User: The target is a DUF7793 domain-containing protein from Flavobacteriaceae.

Target sequence: MNGIGHTKHAKFWIKNEILHCTYNEIKLLDLATAQSIVRDRLQFQQEVSYPVFCDIRNVMSWEKAARDYLAKNGSVLAKAVAIYDDRHIAEVMSKFYLNKNKPLVPSKLFNNYYEAIEFLNQFL

Starting minibinder sequence: NNLDPAQQISNRQLLEFVIQVLEFLRKNLKDDGLLTPEVDKEIDDLIAKAKTISTKYVNEFLAEFEKFARKHLKKQYADDIMEVVYKF

Computed backbone of the complex, before any changes:
Amino acid sequence: MNGIGHTKHAKFWIKNEILHCTYNEIKLLDLATAQSIVRDRLQFQQEVSYPVFCDIRNVMSWEKAARDYLAKNGSVLAKAVAIYDDRHIAEVMSKFYLNKNKPLVPSKLFNNYYEAIEFLNQFL
Amino acid sequence: NNLDPAQQISNRQLLEFVIQVLEFLRKNLKDDGLLTPEVDKEIDDLIAKAKTISTKYVNEFLAEFEKFARKHLKKQYADDIMEVVYKF
């Protein structure tokens, strides 16, 4: 095993005590997919909390039920969440979704990997 | 000679970005139960105009888009969207 968890919808690995999650290509992230990703992340984490780096650049659209589920349940075992998306529309989406669904842990959108990691390092 | 080639390309990219924002707003208004047939038609009309308008009239189009955003969205969301659009 090379330390990377490959699942149907995402891959997970830990680097420098930060959990990295990269979503696979998903045209519409529905509720069942959101539940699967959270379940797989929790399995990979083995009950250990981490700051979470979450690369969502491959997700094209989000079902409302999936967004609501993630807002309530997506931060379980996450000390903080850095959402990574460098597409221009992501800034509009982030302002809508993060303000509309108050994050349960420190959460922020980044378009630069280094800045996302610097943010997460504050929560080690 | 109103716009140089670089300005024409930049303005086209901005119009295409606003189309993406309009589609995103349609989805969100629908998800919130606020997408009436009237609002849906306003979005259709703005998208159609963005696709056909000359790039030299981008500022006039953005004023129309801003009126739409401020009419149909909470103030904070409209402010946030226009900040992103004007900084594009």

Advisor: Every structure and change in binding here is a prediction, not a measurement.

User: Rate F24H with D80S in the binder: helps, hurts, or neutral?

Advisor: Hurts, by prediction. In the parent sequence, F24 on helix 1 nestles against the target's V92, M93, F96 and Y97, while D80 on helix 4 rests on target K95. Polar histidine probably suits that hydrophobic patch poorly, but the variant has no reliable bound structure, and either mutation could be responsible.

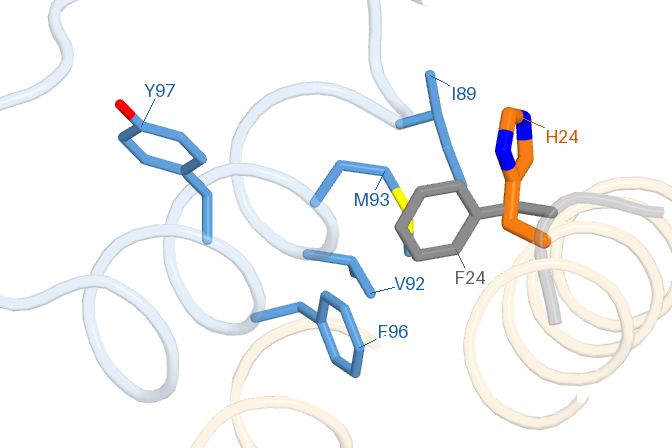
F24H is shown with target I89, V92, M93, F96 and Y97, with the old side chain gray, the new one orange and the target's residues blue. Each close-up shows one of several predicted models, with close polar atoms joined by dashes; the description keeps to bonds found in a majority of the models.

User: Verdict on F17S with Y77Q?

Advisor: Detrimental to predicted binding. The binder's F17, on helix 1, lies against target H88 and I89, and its Y77, on helix 4, against target F96 and N99. Trading both rings for smaller polar groups plausibly gives up buried surface, though the variant's placement is uncertain.

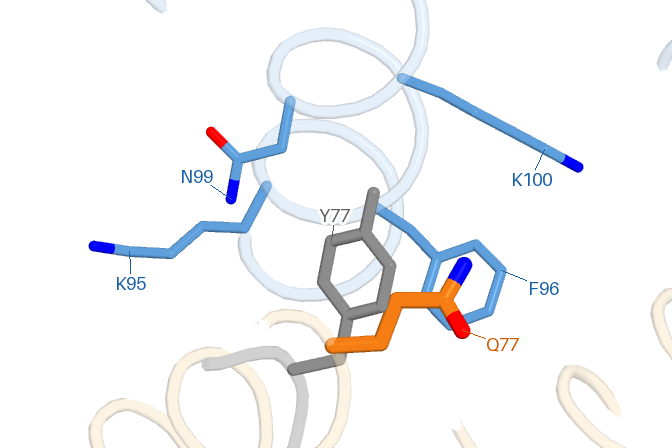
Y77Q is shown with target K95, F96, N99 and K100.

User: Is Q20F with V84A an upgrade?

Advisor: No, a predicted downgrade. Binder Q20 only grazes target I89, while V84 on helix 4 sits against target E91, V92 and K95. Alanine may leave a gap, or phenylalanine may crowd the edge of the site. There is no dependable model of this complex to settle it.

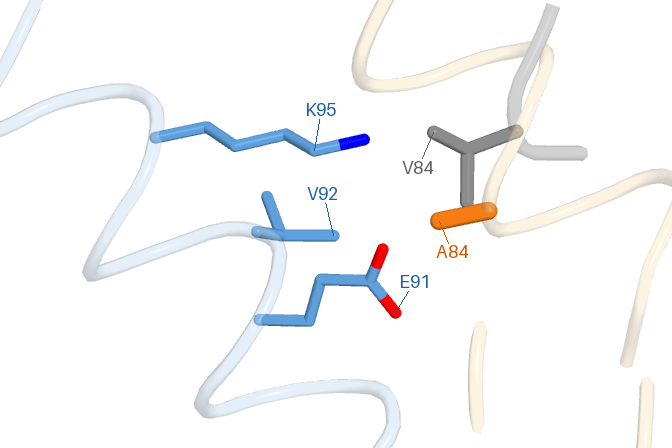
V84A is shown with target E91, V92 and K95.

User: Rate F17M with V84R: helps, hurts, or neutral?

Advisor: It is predicted to hurt badly. Methionine removes the ring beside target H88 and I89, and arginine puts a long, charged chain where a compact valine fits, near target K95. Crowding and repulsion are possible, but the new contacts cannot be read reliably.

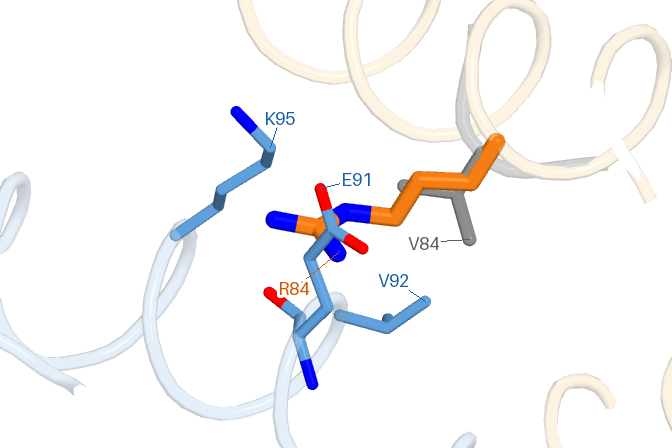
V84R is overlaid on the parent sequence's pose, with target E91, V92 and K95.

User: Verdict on F17L with K56A?

Advisor: Detrimental, as computed. Binder K56 is in a loop with no lasting target contact, so suspicion falls on losing the F17 ring from target H88 and I89. That remains an inference, since the mutations come together and the variant has no clear binding position.

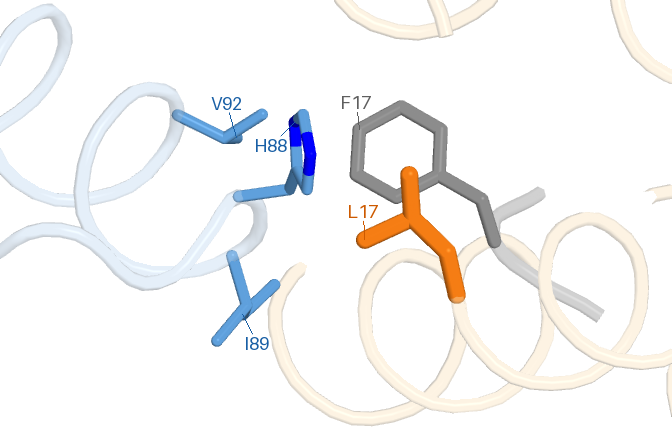
F17L is shown with target H88, I89 and V92.

User: Is F17I alone an upgrade?

Advisor: No, a downgrade in predicted binding, and here position 17 is isolated. Where isoleucine sits is uncertain, but being hydrophobic is evidently insufficient. Its short, branched side chain probably cannot cover target H88 and I89 as the flat ring does.

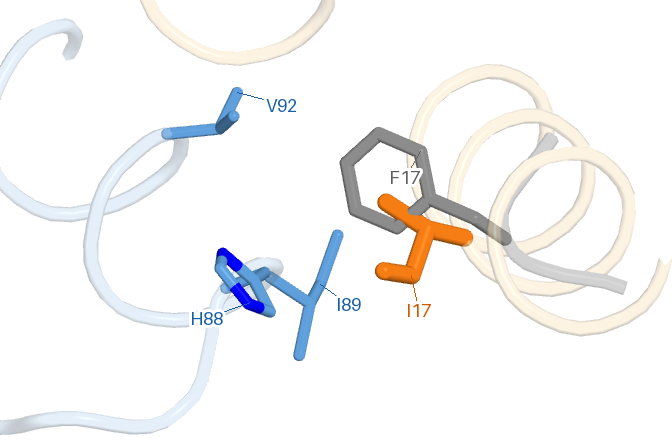
F17I is shown with target H88, I89 and V92.

User: Rate N28A: helps, hurts, or neutral?

Advisor: Neutral in the prediction, so the parent sequence stays. On helix 1, alanine touches target F96 as asparagine does, and binder V21 picks up a contact with target V92. The asparagine's amide seems to contribute little.

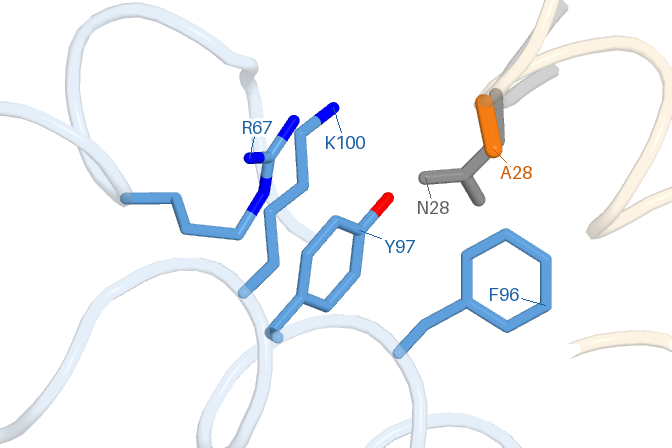
N28A is shown with target R67, F96, Y97 and K100.

User: Verdict on Q20M?

Advisor: Detrimental to modelled binding. Q20, on helix 1, only brushes target I89, and the methionine variant cannot be placed with any certainty. So slight a contact does not explain the loss.

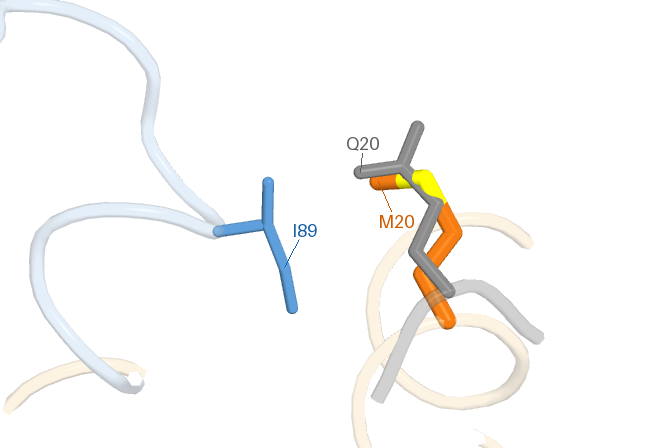
Q20M is shown with target I89.

User: Is D32E with I81T an upgrade?

Advisor: Yes, a predicted upgrade, and this variant becomes the parent sequence. On helix 1, E32 keeps the salt bridge that D32 makes with target K100. On helix 4, I81 presses against target F96, whereas T81 only skims target V92 and F96. Glutamate's extra reach may ease the charge pairing, but the contacts show no obvious gain, and neither mutation can be credited alone.

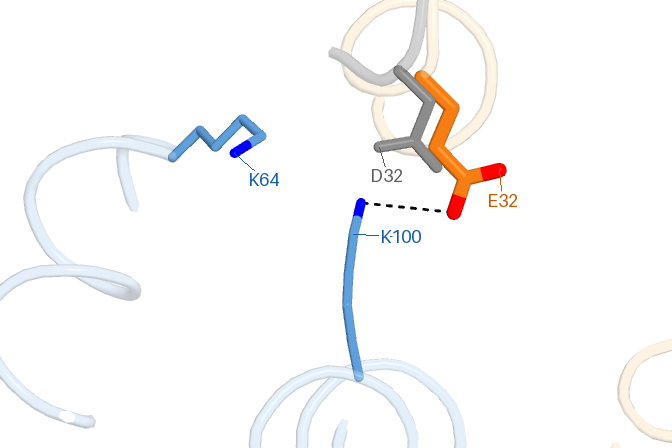
D32E is shown with target K64 and K100.

User: Rate D4S with K27L: helps, hurts, or neutral?

Advisor: Helps, by prediction, and both mutations carry forward. Binder position 4 is in a loop with no persistent target contact before or after. On helix 1, K27 hydrogen bonds to the backbone of target W62, while L27 merely grazes target W62 and Y97. These contacts do not account for the improvement.

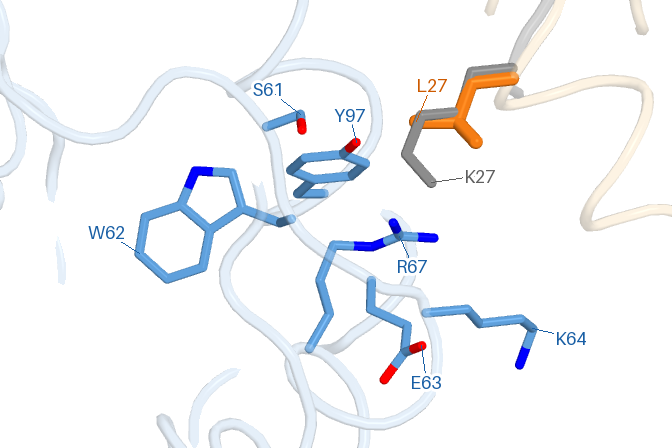
K27L is shown with target S61, W62, E63, K64, R67 and Y97.

User: Verdict on L27K?

Advisor: Beneficial, as computed, so the parent sequence takes K27 back and keeps S4. Lysine regains the hydrogen bond to the backbone of target W62, which leucine's side chain cannot make, and rests against target S61. That may outweigh the like charge of target R67 nearby. It also suggests that the preceding gain comes from D4S.

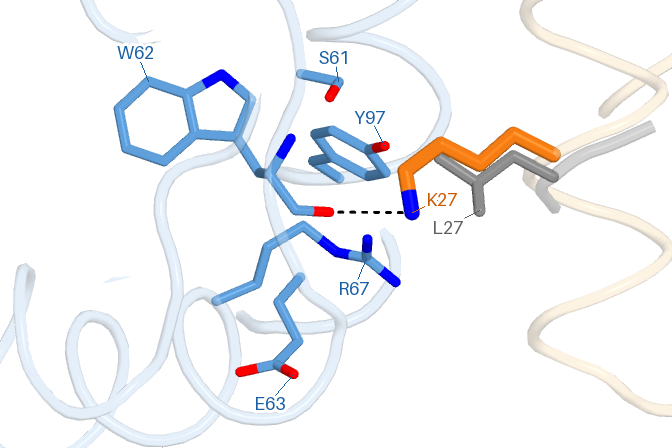
L27K is shown with target S61, W62, E63, R67 and Y97.

User: Is Y86R an upgrade?

Advisor: No, more of a sidegrade in the prediction, and it is not kept. Neither side chain at this helix 4 position makes lasting contact with the target, which fits the lack of effect.

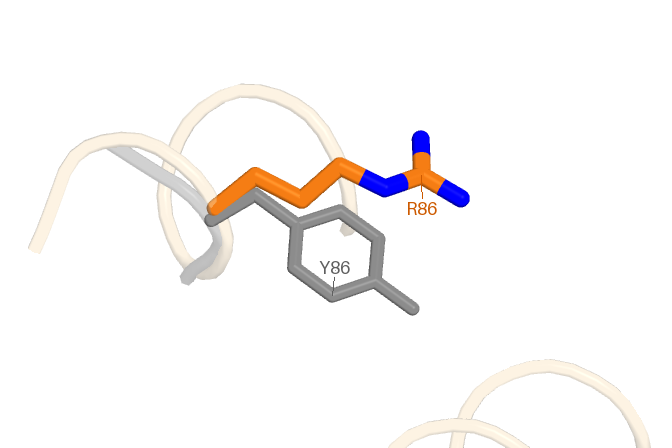
Y86R is shown, with no target residue close enough to draw.

User: Rate F24Q with F88I: helps, hurts, or neutral?

Advisor: It hurts predicted binding severely. Binder F24 covers target V92, M93, F96 and Y97, and F88, at the binder's tail, leans on target H88. Glutamine is probably a poor match for the hydrophobic patch, but the variant has no trustworthy bound structure, and losing the F88 ring may also matter.

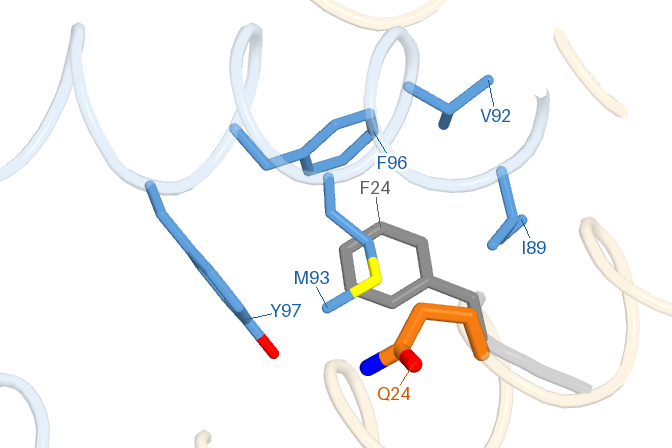
F24Q is overlaid on the parent sequence's pose, with target I89, V92, M93, F96 and Y97.

User: Verdict on F17W with N28I?

Advisor: Strongly detrimental, by prediction. In the parent sequence, F17 meets target H88 and I89, and N28 meets target F96; the new contacts are unresolved. Position 17 is already sensitive to change, so tryptophan may be too bulky there, although branched isoleucine at 28 could share the blame.

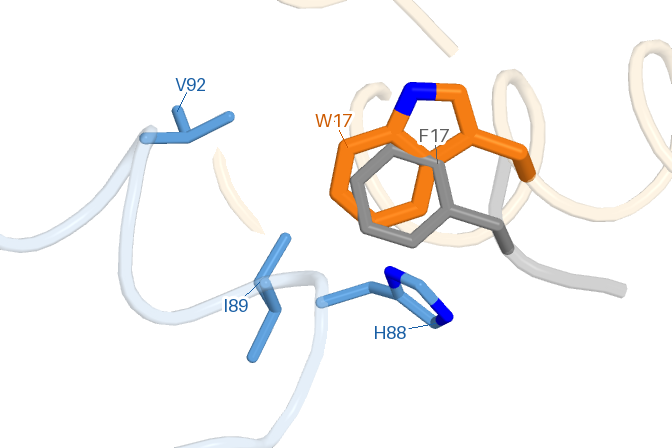
F17W is shown with target H88, I89 and V92.

User: Is N28W an upgrade?

Advisor: Yes, an upgrade in modelled binding, and W28 joins the parent sequence. Where asparagine reaches only target F96, tryptophan spreads across target F96, Y97 and K100. Binder L73 gains contact with target F96 and binder Y77 with target N99, while binder K27 is no longer close to target R67. The broad ring probably buries surface that neither asparagine nor alanine can reach.

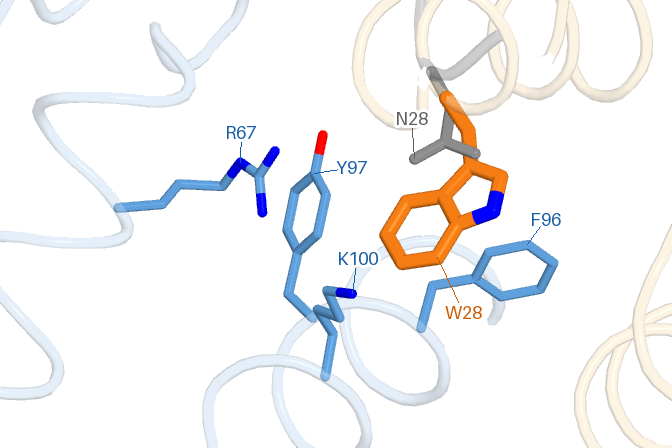
N28W is shown with target R67, F96, Y97 and K100.

User: Rate F17I with E83V: helps, hurts, or neutral?

Advisor: Hurts, and the predicted loss is large. Binder I17 still touches target H88 but loses target I89. On helix 4, E83 forms a salt bridge with target K95, whereas V83 has no stable contact. Binder K27 also sits near target R67 again. F17I is unfavorable alone in the starting sequence, and the broken salt bridge may add to the cost.

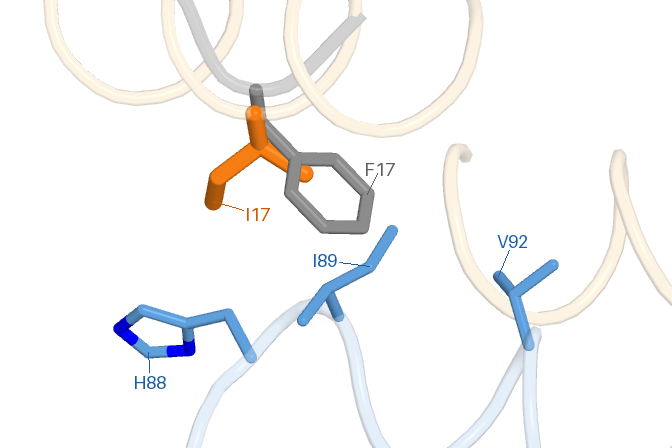
F17I is shown with target H88, I89 and V92.

User: Verdict on F24N with L25I?

Advisor: Detrimental, as modelled. Binder N24 touches target I89 and M93, giving up the ring's contacts with target V92, F96 and Y97, while I25 meets target F96 as L25 does. Binder W28 trades target Y97 for R67 and M93, and binder Q20 settles on target I89. The binder also loses L73's contact with target F96 and Y77's hydrogen bond to target N99. F24 may help hold its neighbors in place, though this pair does not isolate it.

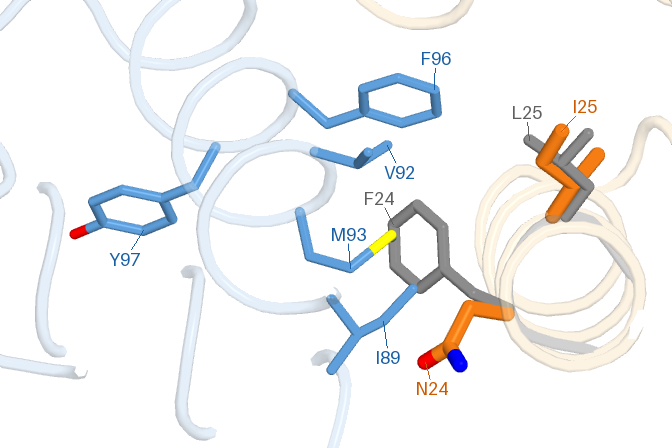
F24N and L25I are shown with target I89, V92, M93, F96 and Y97.

User: Is F24H alone an upgrade?

Advisor: No, a computed downgrade. Histidine keeps target M93 and F96 but loses V92 and Y97. Binder Q76 gains contact with target N99, yet binder W28 again leaves target Y97, binder L73 leaves target F96, and binder Y77 loses its hydrogen bond to target N99. A smaller, more polar ring seems unable to fill this patch or support the surrounding contacts.

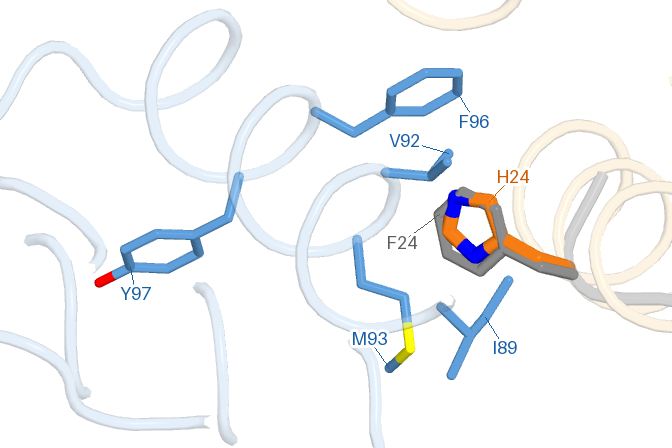
F24H is shown with target I89, V92, M93, F96 and Y97.

User: Rate D80H: helps, hurts, or neutral?

Advisor: Neutral for predicted binding, so the parent sequence keeps D80. Histidine stays against target K95 and adds a hydrogen bond to the backbone of target E91. However, target K95 loses its salt bridge with binder E83 and its contact with binder V84, so the gain and losses may cancel.

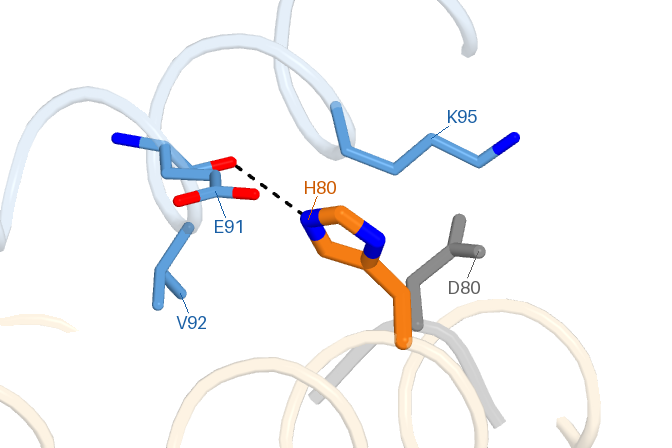
D80H is shown with target E91, V92 and K95.

User: Which sequence is best overall?

Advisor: The one carrying D4S, N28W, D32E and I81T, which is predicted to bind far better than the start and has a confidently modelled interface.

Final sequence: NNLSPAQQISNRQLLEFVIQVLEFLRKWLKDEGLLTPEVDKEIDDLIAKAKTISTKYVNEFLAEFEKFARKHLKKQYADDTMEVVYKF

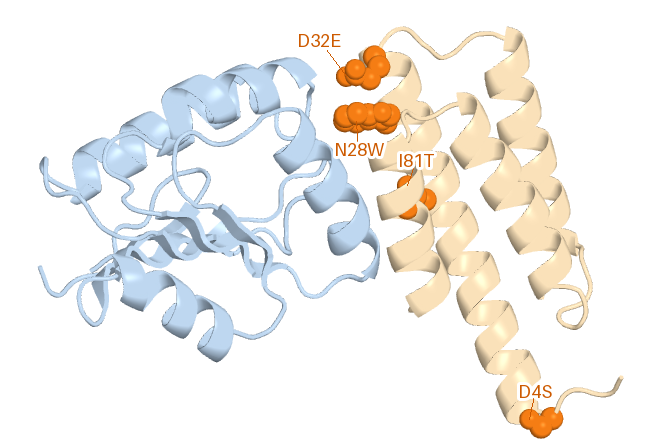
The whole final complex is shown with the target pale blue, the binder pale orange and the side chains that differ from the start as orange spheres.

User: What does this target want from a binder?

Advisor: The predictions favor aromatic side chains along binder helix 1, each sized to its site: F17 against target H88 and I89, F24 on target V92, M93, F96 and Y97, and W28 across target F96, Y97 and K100. Binder L25, L73 and Y77 complete the cover around target F96, compact V84 fits against target E91, V92 and K95, and the binder's F88 flanks target H88.

Around that core, the favored design offers complementary charges. Binder D31, E32 and E83 pair with target R67, K100 and K95 respectively, and binder K87 pairs with target E91. Binder K27 adds a hydrogen bond to the backbone of target W62. No variant isolates the worth of any one salt bridge.

The predictions argue most clearly against replacing binder F17, even with another hydrophobic residue, and against a smaller, more polar residue in place of F24. Changes to binder Y77, E83, V84 and F88 also look risky, though each appears only alongside another mutation.